# Side-chain swaps in a minibinder against chorismate mutase

The target was chorismate mutase from Streptomycetaceae: MNRRQPKELWFVAQQSTGDLTAKAVEIDAHAAIEIDRQEIDTLDSKIIELIQSRHRVSFRIQQRRQGEGGPRTVLAREMVVIDRYRQALGPEGTTLVTDILRLCRGPAPESAASTESDHGEPTP

The starting minibinder was: GKKRPNRLYKKAGKKFEKLNRKAERLLEKGKIDAEGLDYLEDEILIQPINYVNAVNASDDPKYLKRVLKRVEKKISRKIDEVARENKRRLRRQ

Computed backbone of the complex, before any changes:
């Protein structure tokens, strides 16, 4: 009916398609939003994976530095990273990167001398 | 540009890394605990943001030197505060 149709049938389909086009544009906007939301969900998954990968790399770097007696954190490097995020994402990017850097640093070591301060406690 | 900020961050980083090592040695000597070091490491991470912001806002070397000095002093005061608070806590025990 459509492919090789006479002009009259194509014209009637165009008139009906005109009304359906208005509804289809509205339905297409709804469908487009849902596709965009699915794309956002996919992007969030990739962002999470990249942060987890960054954490694993940071952990390996810390392990190698600890084995060499070096510092746990190289602050000149961290300021370069902060500036990079700020330049790419604006001032709000500095807040974002601070949380990423905290996550990747991990907690301070607990093993150092924590029991020495309790030994031989004098009381006035 | 891109090369000048990295040189400034290298110089400032050496100053902040000295403060971080001071805090780590206080933990090793039992003058602060692990919670105190976590707090100080957060401060040593957060406070340099003010210097990064200043570097992006101005080329004035006098202003940048003043900001760096202010950030460095703030971190140093927080290290001393944590050590004093820990000393008072241990003395009460």
């Amino acid at each position: 009916m459509n492919r090789r149709q006479p002009k009259e049938l194509w014209f009637v389909a165009q008139q009906s398609t005109g009304d359906l086009t208005a509804k289809a544009v509205e339905i297409d906007a709804h469908a487009a939003i849902e596709i965009d939301r699915q794309e956002i969900d996919t992007l969030d998954s990739k962002i999470i994976e990249l942060i987890q990968s960054r954490h694993r790399v940071s952990f390996r770097i810390q392990q190698r530095r600890q084995g060499e007696g070096g510092p746990r954190t190289v602050l000149a490097r961290e300021m370069v990273v902060i500036d990079r995020y700020r330049q790419a994402l604006g001032p709000e990017g500095t807040t974002l990167v601070t949380d990423i850097l905290r996550l990747c640093r991990g907690p301070a070591p607990e093993s150092a001398a924590s029991t020495e301060s309790d030994h031989g406690e004098p009381t006035p | 540009g891109k090369k000048r900020p990295n040189r400034l961050y290298k110089k400032a980083g050496k100053k902040f890394e000295k403060l971080n090592r001071k805090a780590e040695r206080l933990l090793e000597k039992g003058k602060i605990d692990a919670e105190g070091l976590d707090y100080l490491e957060d401060e040593i991470l957060i406070q340099p943001i003010n210097y990064v912001n200043a570097v992006n806002a101005s080329d004035d070397p006098k202003y940048l030197k003043r900001v760096l000095k202010r950030v460095e002093k703030k971190i140093s005061r927080k290290i001393d505060e944590v050590a004093r608070e820990n000393k008072r806590r241990l003395r009460r025990q």

All structures and effects on binding were predicted by computer rather than measured.

## 1. N6V, E24D and D38T

In the binder's first helix, N6 and E24 grazed target V80 and R72, respectively. D38, in the second, lay against target P107 and A108 and hydrogen-bonded to the A108 backbone.

Together the swaps were predicted to be neutral, leaving the starting design as the incumbent. T38 kept only the hydrogen bond, and V6 and D24 made no lasting contact, so the lost packing apparently mattered little.

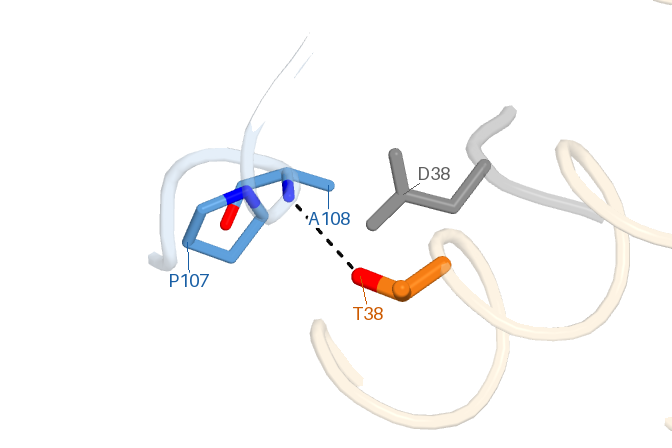
D38T beside target P107 and A108, with the old side chain gray, the new one orange and target residues blue. In every panel, a dashed line is a polar contact in that particular model; only those that persist from model to model count as bonds in the text.

## 2. E41M, D42Q and A57S

On binder helix 2, E41 formed salt bridges with target R72 and R105, and D42 with R102 and R105. A57 had no stable partner.

This design ranked level with the incumbent, which stayed. M41 and Q42 rested against target R105 and R102, respectively, suggesting that packing could substitute for charge pairing there.

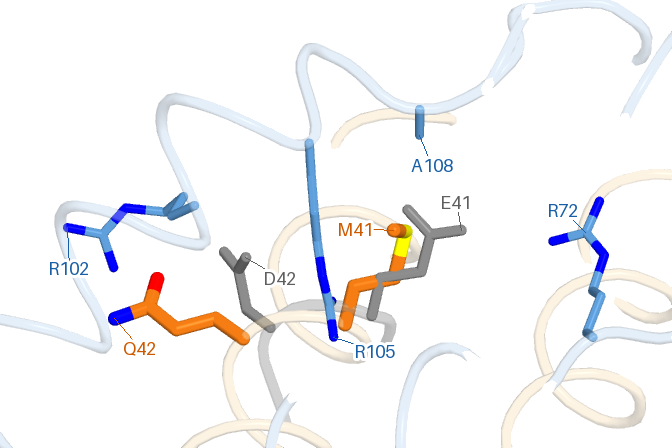
E41M and D42Q with target R72, R102 and R105.

## 3. G13V, E17R and R21Y

Along binder helix 1, G13 brushed target L75, A76 and M79, and R21 skimmed the G69–P71 loop. E17 touched target V74 and L75 and hydrogen-bonded to the L75 and A76 backbone.

Predicted binding was weaker, and the swaps were dropped. The binder could not be placed reliably, so no contacts explained the result, though the added bulk may have crowded the target.

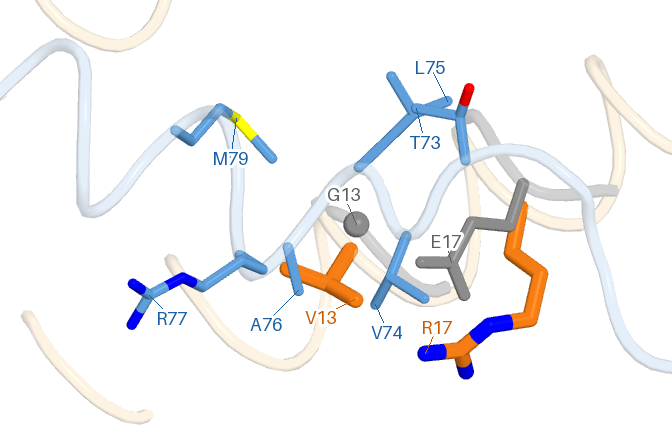
E17R and G13V overlaid on the earlier design's pose, near target V74, L75, A76 and M79.

## 4. R21E

This swap reversed the charge of binder R21, at the fringe of the target's G69–P71 loop.

Predicted affinity was essentially unchanged, and the incumbent remained. E21 found no steady partner, as might be expected of a peripheral position.

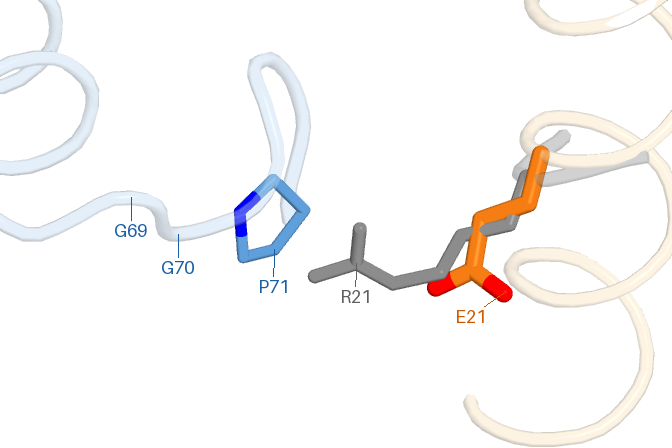
R21E near target G69, G70 and P71.

## 5. N56S

N56, on binder helix 2, hydrogen-bonded to target D83 and leaned on R86.

The swap was predicted to be neutral and was not kept. Serine hydrogen-bonded to both target residues, so a smaller polar group seemed sufficient.

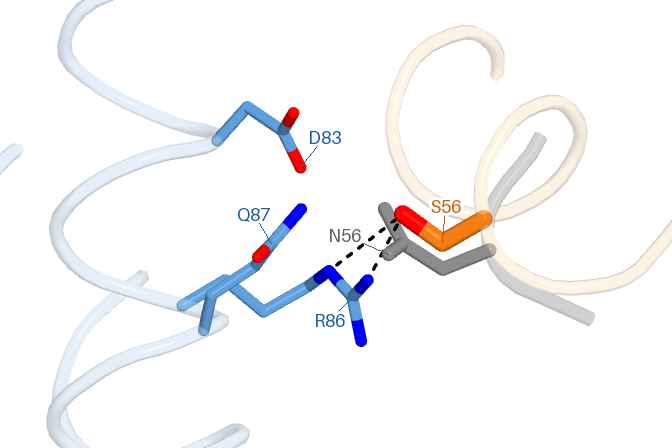
N56S with target D83, R86 and Q87.

## 6. P48A

P48 sat within binder helix 2, against target M79.

The alanine design was predicted to bind far more tightly and became the incumbent. A48 still touched M79, and a few contacts elsewhere disappeared, including the hydrogen bond from binder Y9 to target D83. Contacts therefore did not explain the gain. Proline lacks the backbone NH needed for helical hydrogen bonding, so alanine probably allowed a more regular helix.

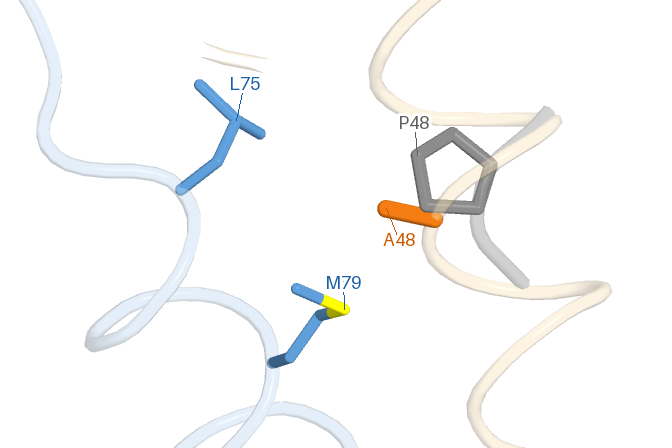
P48A beside target L75 and M79.

## 7. Y9L

Y9, on binder helix 1, covered target M79, V80 and D83.

With leucine the design ranked worse, so tyrosine stayed. L9 reached the same residues, and binder N6 and K10 even gained contacts. A broad aromatic ring may have fitted this stretch of target helix better than a branched chain.

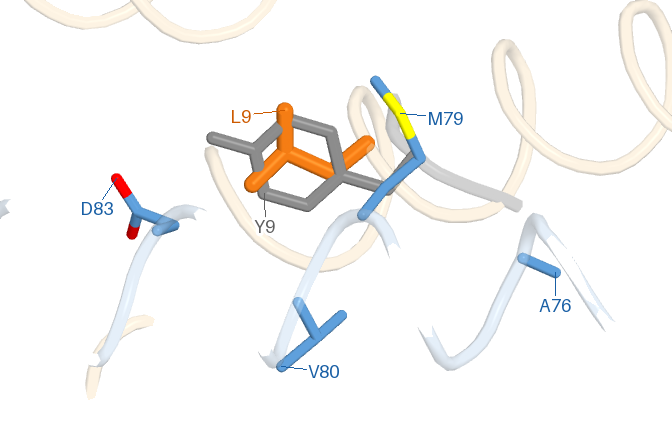
Y9L against target M79, V80 and D83.

## 8. N6V, F16L and A34V

Binder N6 lay at the edge of target V80, while F16, also in helix 1, pressed against target L75 and M79. A34, in helix 2, met target E110.

Predicted binding hardly moved, and the incumbent held. L16 retained target L75, V6 made no steady contact, and V34 only brushed target A108 and P109. A smaller hydrophobic residue seemed adequate at position 16.

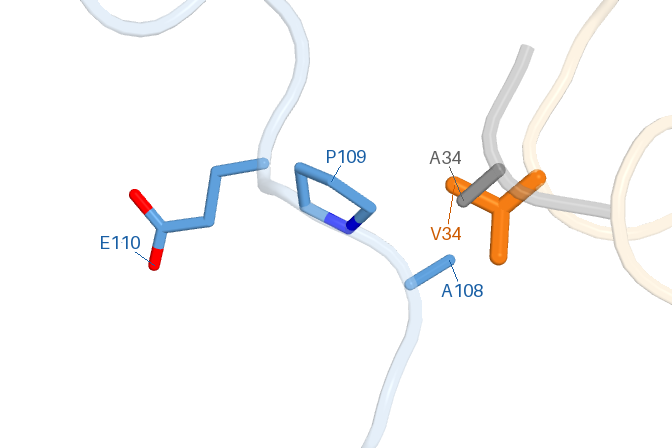
A34V near target A108, P109 and E110.

## 9. P5R, E17Q and N53D

P5, in binder helix 1, had no regular partner. E17 contacted target V74 and L75, hydrogen-bonding to the latter's backbone, and N53, in helix 2, hydrogen-bonded to target R86.

Predicted affinity was higher, and all three swaps entered the incumbent. R5 formed a salt bridge with target D83, and D53 another with R86. Q17 touched target P71 and bonded to the T73 and L75 backbone, while binder Y9 regained its hydrogen bond. Complementary charges plausibly helped, but no single swap could be credited.

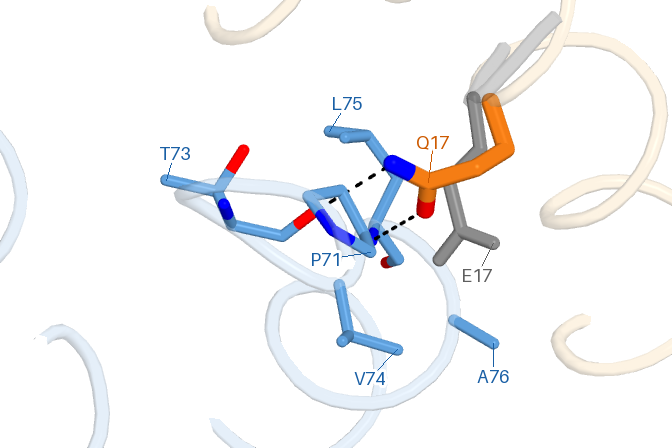
E17Q with target P71, T73, V74 and L75.

## 10. I49A

I49, on binder helix 2, was in contact with target I82 and T98.

Trimming it was predicted to be beneficial, making this design the incumbent. A49 kept only I82, but binder D38 gained a salt bridge to target R72, and D53 a hydrogen bond to target T94. The smaller residue may have let the helix settle more favorably.

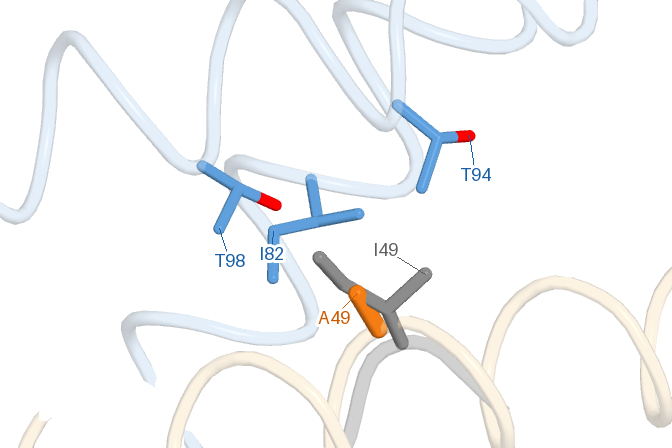
I49A among target I82, T94 and T98.

## 11. F16M

The ring of binder F16 spanned target L75 and M79.

The methionine design ranked about the same and was set aside. M16 held on to M79 alone, which binder Y51 now also touched. As with leucine, another hydrophobic side chain appeared to serve.

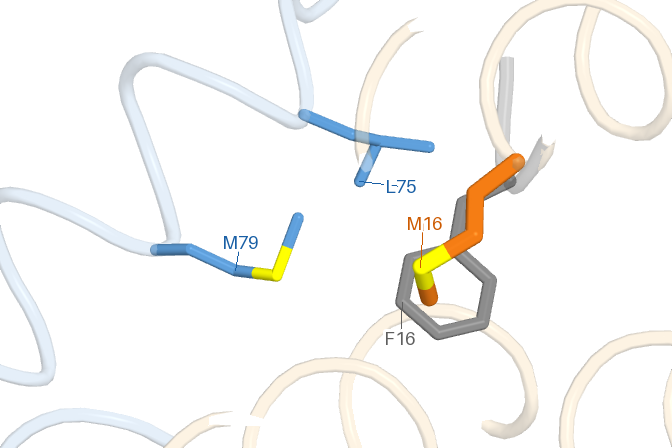
F16M beside target L75 and M79.

## 12. Y9R

Binder Y9 lay across target M79, V80 and D83, hydrogen-bonding to the aspartate.

This design was predicted to bind more weakly and was not retained. R9 formed a salt bridge with target D83 but missed V80, and binder R5 lost its own bridge to D83. The swap seemingly traded one charge pair for another while sacrificing the ring's packing.

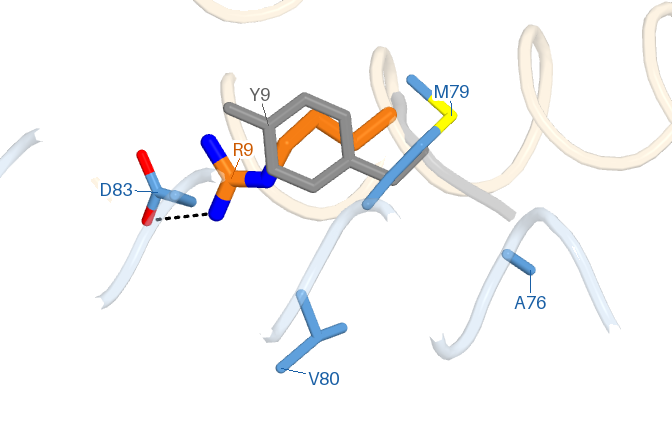
Y9R with target M79, V80 and D83.

## 13. Y9I, L45F and D53S

Binder Y9 occupied its patch around target V80, and L45, in helix 2, nestled against target T98, L101 and R102. D53 bonded to target R86 and T94.

The combination was predicted to be deleterious, and the incumbent stood. I9 lost V80 and the hydrogen bond, F45 kept L101 but shifted toward target L75, E78 and R105, and S53 scarcely reached its former partners. Any of these could have contributed.

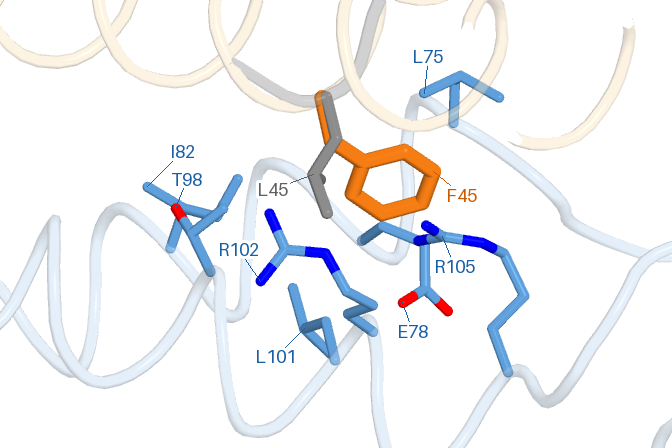
L45F among target L75, E78, T98, L101, R102 and R105.

## 14. K10Y

K10, on binder helix 1, made only glancing contact with target A76.

Predicted affinity was similar, so lysine remained. Tyrosine engaged A76 no more closely, and its ring presumably had little to rest on.

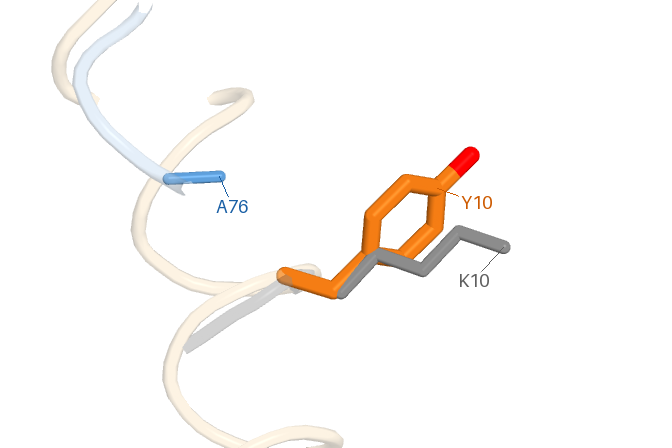
K10Y near target A76.

## 15. D42S, L45D and A49H

Along binder helix 2, D42 touched target R102 and paired with R105, L45 met target T98, L101 and R102, and A49 faced target I82.

Predicted binding was far weaker, and none of the swaps was kept. S42 hydrogen-bonded to target R102, and H49 lay against T94. D45 formed a salt bridge with target R105 but sat near the negatively charged E78. Repulsion and lost hydrophobic packing were plausible causes, as was renewed bulk at position 49.

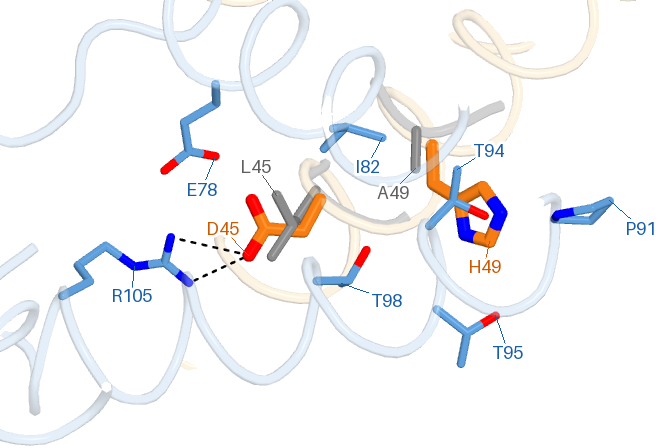
L45D and A49H with target E78, I82, T94 and R105.

## 16. R5N, Y9K and D53E

Binder R5 and Y9 shared target D83, with the tyrosine also covering M79 and V80. Binder D53 linked target R86 and T94.

The design ranked worse and was discarded. E53 preserved both links, whereas N5 lost contact, and K9 paired with target D83 but left V80. The losses on helix 1 seemed the likelier cause, given the single swaps at Y9.

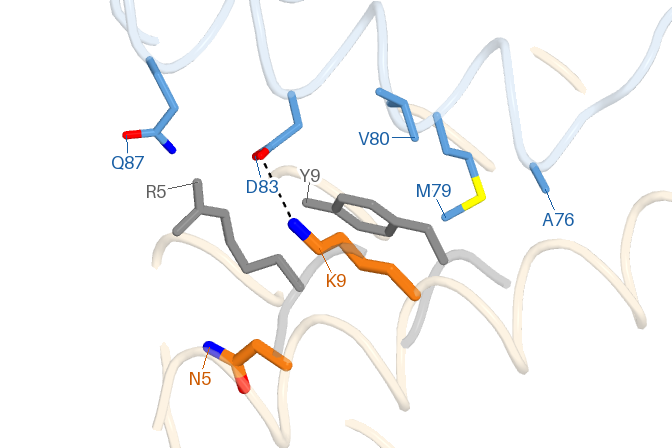
Y9K and R5N near target M79, V80 and D83.

## 17. F16R, Q17I and D38I

Binder F16 rested on target L75 and M79, and Q17 bonded to the target's T73 and L75 backbone. Binder D38 engaged target R72, R105, P107 and A108.

Predicted affinity was much lower, leaving the incumbent in place. R16 paired with target E78 but approached the positively charged R105. I17 and I38 merely packed against target L75 and A108, respectively, and binder E41 lost its salt bridge to R105. Repulsion and missing polar bonds may both have contributed.

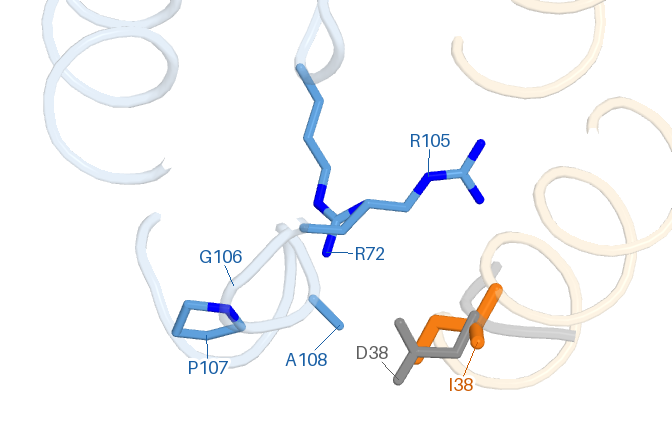
D38I with target R72, R105, P107 and A108.

## The final design and what the predictions favored

Design 10 was the best overall and ranked far better than the start, with a confidently predicted interface. It carried P5R, E17Q, P48A, I49A and N53D.

Its sequence was: GKKRRNRLYKKAGKKFQKLNRKAERLLEKGKIDAEGLDYLEDEILIQAANYVDAVNASDDPKYLKRVLKRVEKKISRKIDEVARENKRRLRRQ

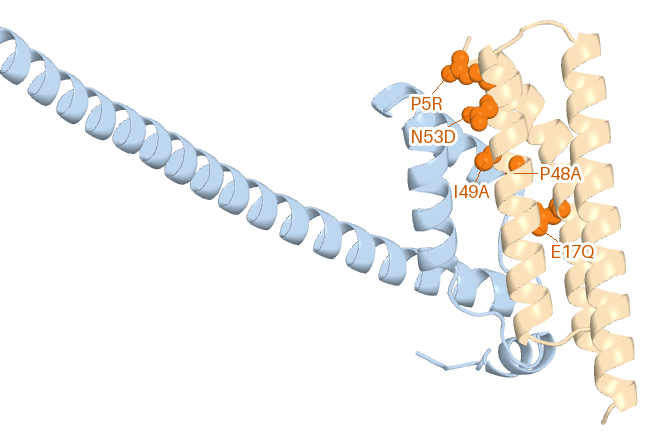
The whole final complex, with the target pale blue, the binder pale orange and side chains differing from the start as orange spheres.

The predictions favored a compact hydrophobic center on binder helix 2: alanines at 48 and 49 facing target M79 and I82, with L45 against target L101. On helix 1 they favored tyrosine at 9 over every replacement tried, while position 16 accepted phenylalanine, leucine or methionine.

Around this center, the preferred design paired binder R5 with target D83, binder D53 with target R86, and binder Q17 with the target backbone, although these were introduced only as a group. Binder positions 38, 41, 42 and 56 tolerated uncharged replacements that kept a hydrogen bond or some packing.

The predictions argued most directly against proline at 48, isoleucine's bulk at 49 and removing the ring at 9. Combined swaps also suggested avoiding charges at binder positions 16 and 45, where pairing with either target E78 or R105 brought the side chain close to the like charge of the other.